Variants of an antibody Fv modelled against ovocleidin-17

A tryptophan on a helix of ovocleidin-17, a chicken eggshell protein, marked the site examined here, among other aromatic residues, glycine-rich loops and several arginines. The structures and binding effects described, however plausible, were computed and not measured.

Target sequence: DPDGCGPGWVPTPGGCLGFFSRELSWSRAESFCRRWGPGSHLAAVRSAAELRLLAELLNASRGGDGSGEGADGRVWIGLHRPAGSRSWRWSDGTAPRFASWHRTAKARRGGRCAALRDEEAFTSWAARPCTERNAFVCKAAA

Starting Fv: VH: QVQLVQSGAEVKKPGASVKVSCKAFGYTISSYGTHWVRQAPGQGLEWVGWISPFRGMTNYAQKFQGRVTMTRDTSISTAYMELSRLRSDDTAVYYCARQEPFELYLGIWGQGTMVTVSS VL: DIQMTQSPSSVSASVGDRVTIACRASESVEKELNWYQQRPGKAPQLLIYAASKLHSGVPSRFSGSGSGTDFTLTINSLQPEDFATYYCQQDLSGTYTFGGGTKLEIK

Co-folded model of the target and the binder:
């Protein structure tokens, strides 16, 4: 039971998930997420079960309060390929063991940062330019 | 209904410490971030730091590192800021403020606590 | 830290005037810029967040604009209750910073 999940944050075994509809570049979104304390980052997705929880959060955020268009389009997660690296990593520095790349051959060639795709109800991700401004999900440390 | 009520004014000598309290009414202090902002007489606003709802983790402005401690007591819904090794230029009104849900701006402010440091 | 610079430091104006206050950030804060009003002897109150969005209960004569490094607060048709000091503040970085303030005085 994560202590201190605030209103609207969703508890998970690994921390609290929060969706932010404001649109930021990947690096700014990561900096934003770190504001919630040491160990807080753009959400790392470490299993299919965790991806399902995240997708449920994002789909429940569709047509959100007062807008009707909550979590539409792309949503940043913590996966990126650092400048000068050949490898994808989570923003906490760990290597990804679980992946849910969109199945097209071009999914990994669109940039150096990964975003969940509305088109698959947020169950897959694709590479996007890191300067693109997208909504994002933070995971705050429990 | 929702409000923050701070402890009363303090007069301290240089070198002493002060602990200002900020009691939350209408919500649970541990569920929101609490920020501290000060204002010296006739001067602008200066951010001191904050305590996160997530396990009470803190982040302080660099100039206060090593001199400030921010805590909370969830049983009485109260946040605290303690500033040590006081100097005359720490004389200011100290405000607590609540960070709004899923926003970063400071939407609810306490009334302020005057701390005067004089020799 | 991201430094916030306000201009002018003070302004005198009459009821009914249009007043414009500028805020410049030392590096881009995108749209993560807030404006606060502080009346004498009172705590600050939020006016505008995310550069241009009015906080609940704020009169429509207040507006904000800008992005990146340059931001503006505008008061259309100044009212007597608008006599106060105004502060910009960035919340993009983990260290919040405020502008030096602009004191609005009624002629």
């Amino acid at each position: 039971d994560p202590d201190g999940c605030g209103p609207g944050w969703v508890p998970t075994p690994g921390g609290c998930l929060g969706f932010f509809s404001r649109e930021l570049s990947w690096s700014r979104a990561e900096s934003f997420c770190r504001r919630w304390g040491p160990g807080s980052h753009l959400a790392a997705v470490r299993s299919a079960a965790e991806l399902r929880l995240l997708a449920e959060l994002l789909n429940a955020s569709r047509g959100g309060d007062g807008s009707g268009e909550g979590a539409d389009g792309r949503v940043w997660i913590g996966l990126h390929r650092p400048a000068g690296s050949r490898s994808w990593r989570w923003s906490d520095g760990t290597a990804p063991r679980f992946a849910s790349w969109h199945r097209t051959a071009k999914a990994r060639r669109g940039g150096r940062c990964a975003a969940l795709r509305d088109e698959e109800a947020f169950t897959s991700w694709a590479a996007r330019p890191c300067t693109e401004r997208n909504a994002f999900v933070c995971k705050a440390a429990a | 209904q929702v409000q923050l009520v701070q402890s009363g004014a303090e007069v301290k000598k240089p070198g002493a410490s002060v602990k200002v309290s900020c009691k939350a009414f209408g919500y649970t202090i541990s569920s929101y971030g609490t920020h501290w902002v000060r204002q010296a007489p006739g001067q602008g606003l200066e951010w001191v730091g904050w305590i996160s709802p997530f396990r009470g983790m803190t982040n302080y402005a660099q100039k206060f590192q090593g001199r400030v401690t921010m805590t909370r007591d969830t049983s009485i819904s109260t946040a605290y800021m303690e500033l040590s090794r006081l100097r005359s230029d720490d004389t200011a009104v100290y405000y607590c403020a609540r960070q709004e849900p899923f926003e970063l701006y400071l939407g609810i402010w306490g009334q302020g606590t005057m701390v005067t440091v004089s020799s | 830290d991201i430094q916030m610079t306000q201009s002018p430091s003070s302004v005198s104006a009459s009821v009914g005037d249009r007043v414009t206050i500028a805020c410049r950030a030392s590096e881009s804060v995108e749209k993560e810029l807030n404006w606060y009003q502080q009346r004498p002897g009172k705590a600050p109150q939020l006016l505008i967040y995310a550069a241009s969005k009015l906080h609940s209960g704020v009169p429509s004569r207040f507006s904000g604009s800008g992005s990146g490094t340059d931001f503006t607060l505008t008061i259309n048709s100044l009212q007597p209750e608008d006599f106060a000091t105004y502060y910009c503040q960035q919340d993009l970085s983990g260290t919040y910073t405020f502008g030096g303030g602009t004191k609005l005085e009624i002629k």

Residues were numbered sequentially along each chain, not by an antibody scheme. Binder residues are labelled heavy or light, and all others belong to the target. Initially, heavy F54 lay against that tryptophan, W36, and against W9, C16 and A140. Heavy F102 covered G8, W9, G18 and F20, while glutamates from both chains paired with target arginines.

(1) The modelled interface after heavy Y32→L + heavy R55→F was plausibly far less stable than the starting one. Heavy Y32, in CDR-H1, had rested on P7, and heavy R55, in CDR-H2, had hydrogen-bonded to the A142 backbone. Leucine lacks a flat ring to lay against proline, and phenylalanine has no side-chain donor. Either loss could have mattered, but the candidate could not be placed reliably.

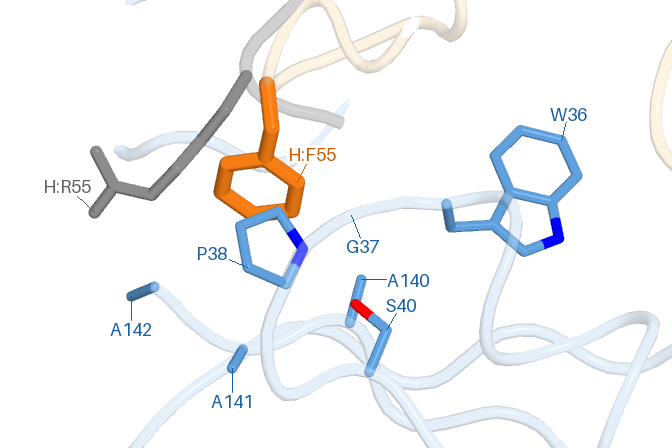
Heavy R55→F near target P38 and A142, with the old binder laid onto the new pose, the old side chain gray, the new one orange and target residues blue. Only one of the repeated predictions is pictured each time, with dashes for its possible hydrogen bonds; the description keeps to bonds found in a majority of the models.

(2) Heavy F54→W + heavy F102→I was predicted to leave the Fv far less able to bind. These phenylalanines, in CDR-H2 and CDR-H3, had shared the nonpolar surface around W9. No dependable pose emerged, perhaps because the larger ring or the branched aliphatic chain fitted that surface poorly.

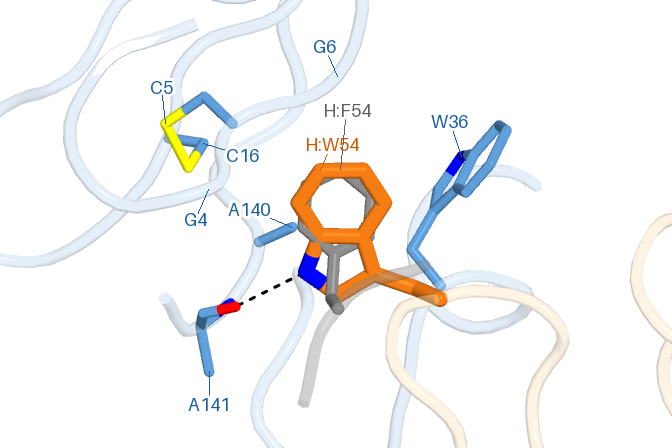
Heavy F54→W beside target C16, W36 and A140.

(3) The computed consequence of heavy L104→N + light E30→Y was greatly weakened binding. Heavy L104, in CDR-H3, had leaned on F32 and R35, and light E30, in CDR-L1, had formed salt bridges with R28 and R133. The new contacts were uncertain. A polar amide facing F32 was one possible cost, although the edits were not separated. The starting design was retained.

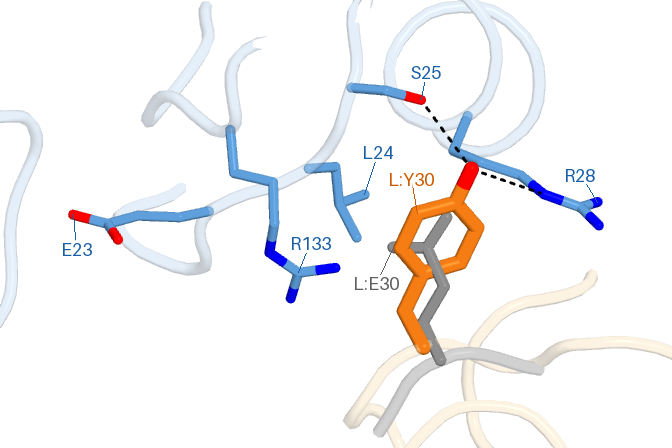
Light E30→Y beside target L24, R28 and R133.

(4) Against the target, heavy L104→F + light S28→D performed better in prediction than the best design so far, and both edits were carried forward. Heavy F104 reached W36 as well as F32 and R35, while light D28, like the serine, only grazed R28. Light D91 gained a salt bridge to R35, but heavy W50, S52 and P53 lost contacts with the helix. Negative charge near R28 may have helped, though neither edit could be credited alone.

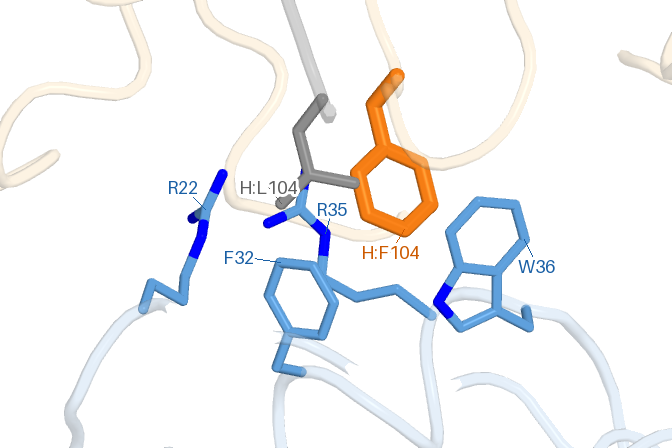
Heavy L104→F beside target F32, R35 and W36.

(5) For heavy F102→W + heavy F104→D, predicted binding worsened sharply. The two CDR-H3 rings had covered the patch around W9 and F20 and the helix face at F32 and W36. Their replacements could not be located with confidence. Crowding by tryptophan and the cost of burying a carboxylate were both possible explanations.

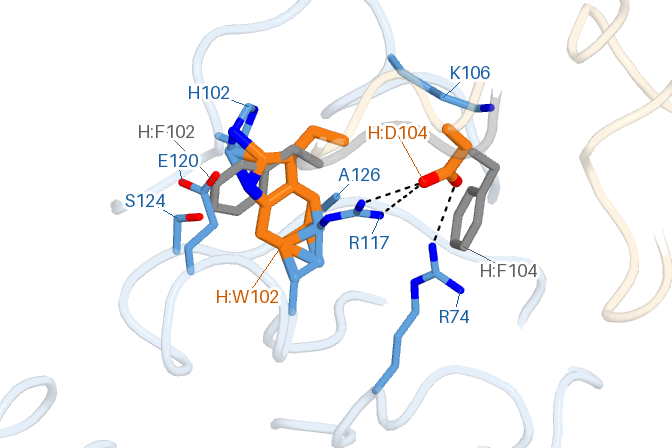
Heavy F102→W + heavy F104→D with target R74, H102, K106 and R117, the old binder laid onto the new pose.

(6) Heavy S31→T versus the best design so far: far weaker predicted binding. This CDR-H1 serine had only brushed G6 and P7, and the threonine candidate gave no trustworthy pose. The contacts did not explain so large an effect from one methyl group.

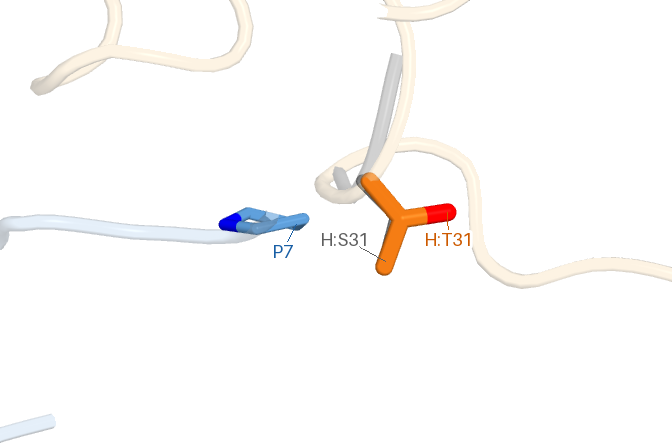
Heavy S31→T near target P7, with the old binder laid onto the new pose.

(7) After heavy F54→M + heavy R55→Q, the computed interface was plausibly much less stable. The pose shifted, and heavy M54 lay on G4 and C5 instead of W9, C16, W36 and A140. Heavy Q55 hydrogen-bonded to the backbone of A141 instead of A142, and light D91 lost its salt bridge to R35. New contacts elsewhere apparently did not compensate for the missing aromatic ring.

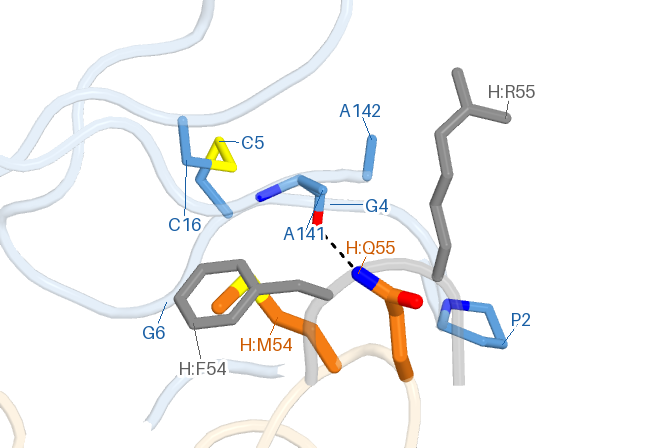
Heavy F54→M + heavy R55→Q beside target G4, C5, A141 and A142.

(8) Heavy S31→H was expected to leave the Fv slightly better able to bind, and was kept. Where serine had scarcely met the target, histidine settled against C5 and G6, suggesting that a flat ring suited this exposed stretch of backbone. Heavy R55 also moved its hydrogen bond from the A142 backbone to that of P38.

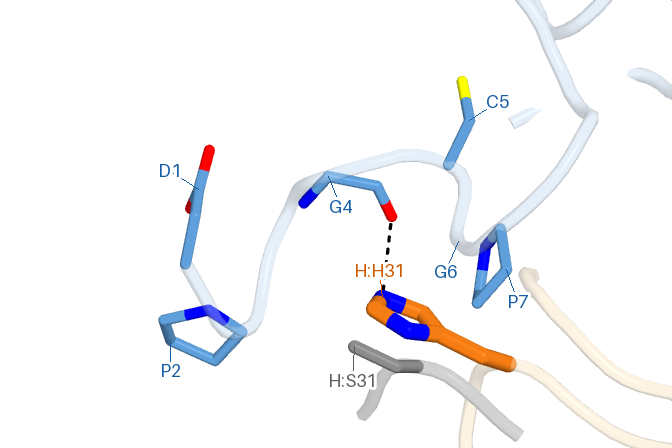
Heavy S31→H beside target C5, G6 and P7.

(9) The predicted consequence of heavy R55→D + heavy M57→Y was strengthened binding, and both CDR-H2 edits were adopted. Heavy D55 still touched A142 but gave up the arginine's contacts with P38 and A141. Heavy Y57 kept the methionine's hold on G37 and P38 and added W36. The broader ring, the removal of positive charge near an arginine-rich target, or both may have contributed.

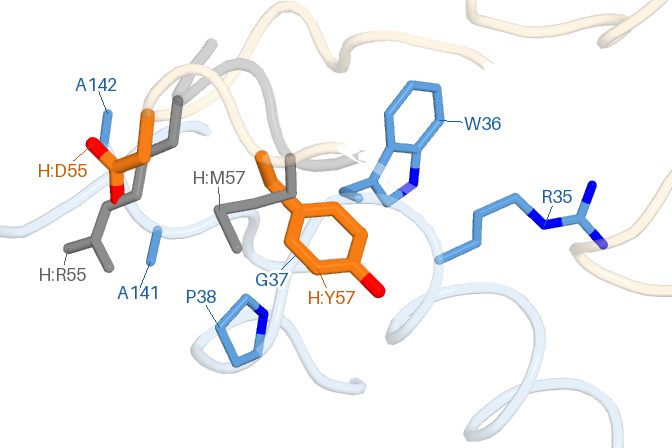
Heavy R55→D + heavy M57→Y beside target W36, G37, P38 and A142.

(10) In the model, light L92→Q performed on par with the best design so far, and was not adopted. This CDR-L3 position lost its packing against R28 but kept its hydrogen bond to R35. That bond used the binder's backbone, which probably explained the tolerance of a different side chain.

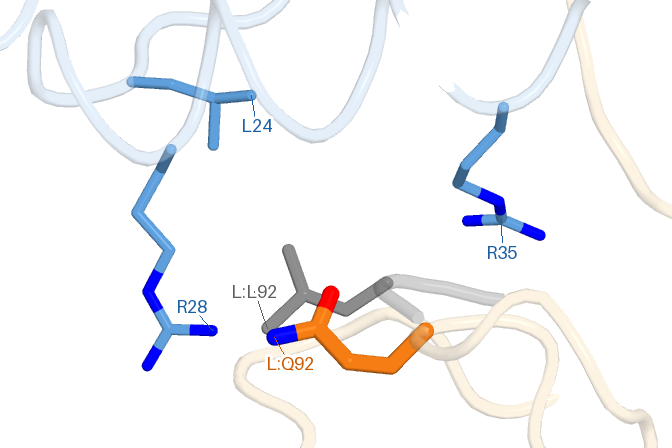
Light L92→Q beside target L24, R28 and R35.

(11) With heavy T28→I + light E32→F, predicted binding improved, and both edits were retained. Heavy position 28 made no lasting target contact before or after. Light F32, in CDR-L1, gave up the glutamate's salt bridge to R22 but still lay against that residue and also reached target L24 and F32. Covering this nonpolar patch plausibly outweighed the lost ion pair, although the edit was not tested alone.

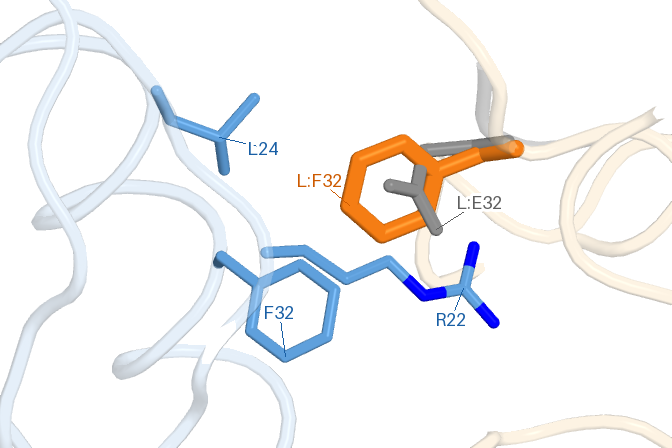
Light E32→F beside target R22, L24 and F32.

(12) Heavy F104→L versus the best design so far: stronger predicted binding, so leucine was restored. The phenylalanine had by then come to lie on F20, R22 and F32, whereas leucine sat on F32 and W36. The gain came even though heavy E103 lost its salt bridge to R22. The smaller side chain may have fitted better with light F32 on the same patch, or phenylalanine may never have been the helpful part of candidate 4.

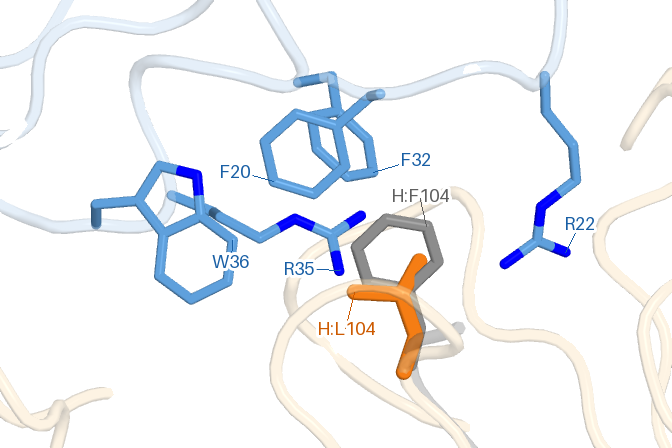
Heavy F104→L beside target F20, R22, F32 and W36.

(13) The modelled interface after light E30→Y was plausibly as stable as before, and glutamate stayed. Tyrosine kept the contact with L24 and replaced salt bridges to R28 and R133 with packing against both, apparently an even trade. Light D28 lost its bonds to R28, while heavy R72 paired with D3. In hindsight, this pointed to heavy L104→N as the likelier liability in candidate 3, albeit on a different background.

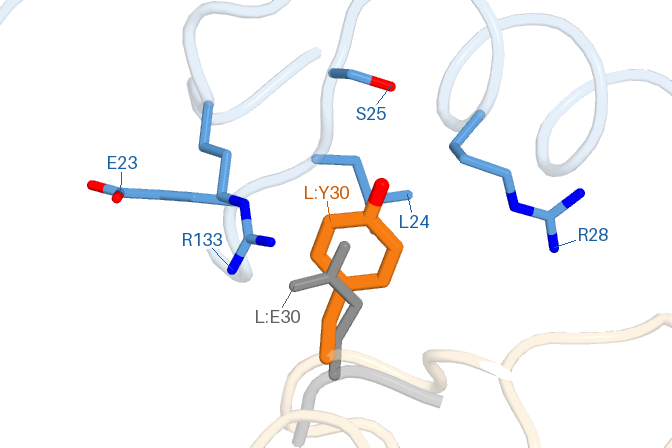
Light E30→Y among target L24, S25, R28 and R133.

(14) Light A50→E was predicted to leave the Fv about as able to bind, and was not carried forward. The CDR-L2 glutamate touched R22, as alanine had, and added a salt bridge to it. However, the bridges from light D28 to R28 and light K53 to E69 disappeared, possibly cancelling any benefit.

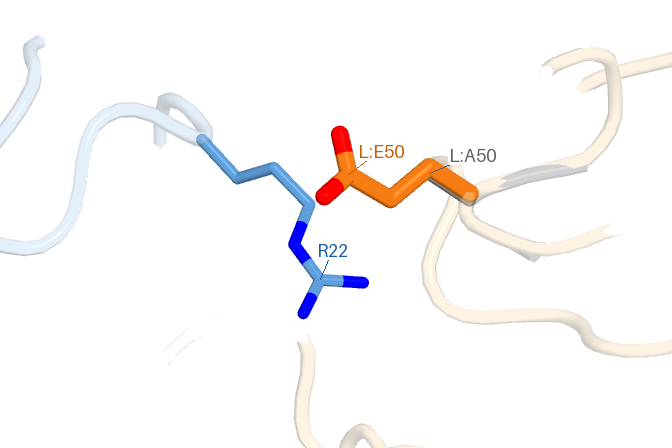
Light A50→E beside target R22.

Candidate 12 was the best overall, with predicted binding far better than at the start. It carried heavy T28→I + S31→H + R55→D + M57→Y and light S28→D + E32→F.

Final Fv: VH: QVQLVQSGAEVKKPGASVKVSCKAFGYIISHYGTHWVRQAPGQGLEWVGWISPFDGYTNYAQKFQGRVTMTRDTSISTAYMELSRLRSDDTAVYYCARQEPFELYLGIWGQGTMVTVSS VL: DIQMTQSPSSVSASVGDRVTIACRASEDVEKFLNWYQQRPGKAPQLLIYAASKLHSGVPSRFSGSGSGTDFTLTINSLQPEDFATYYCQQDLSGTYTFGGGTKLEIK

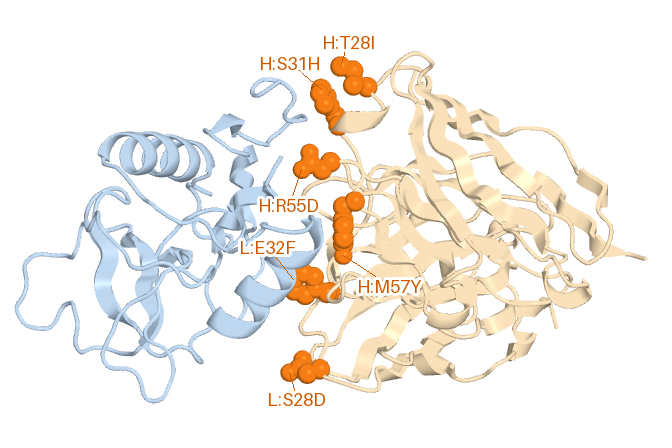
The final complex, with the target pale blue, the binder pale orange and side chains that differ from the start as orange spheres.

Taken together, the predictions favored a nonpolar core: phenylalanine at heavy 54 against W9, C16 and W36, phenylalanine at heavy 102 over W9 and F20, and leucine at heavy 104 against F32 and W36. The preferred designs surrounded it with rings, namely heavy H31 and Y32 on the loop around P7, heavy Y57 on G37 and P38, and light F32 over target R22, L24 and F32. Acidic light D28, E30 and D91 met target R28, R133 and R22, and the CDR-L3 backbone held R35. Individual salt bridges appeared negotiable, since light 30 accepted tyrosine and a new bridge from light 50 brought no net gain. The predictions disfavored threonine at heavy 31 and, on the evidence of paired edits only, polar or charged residues at heavy 104, the replacements tried at heavy 54 and 102, and heavy L32 combined with heavy F55.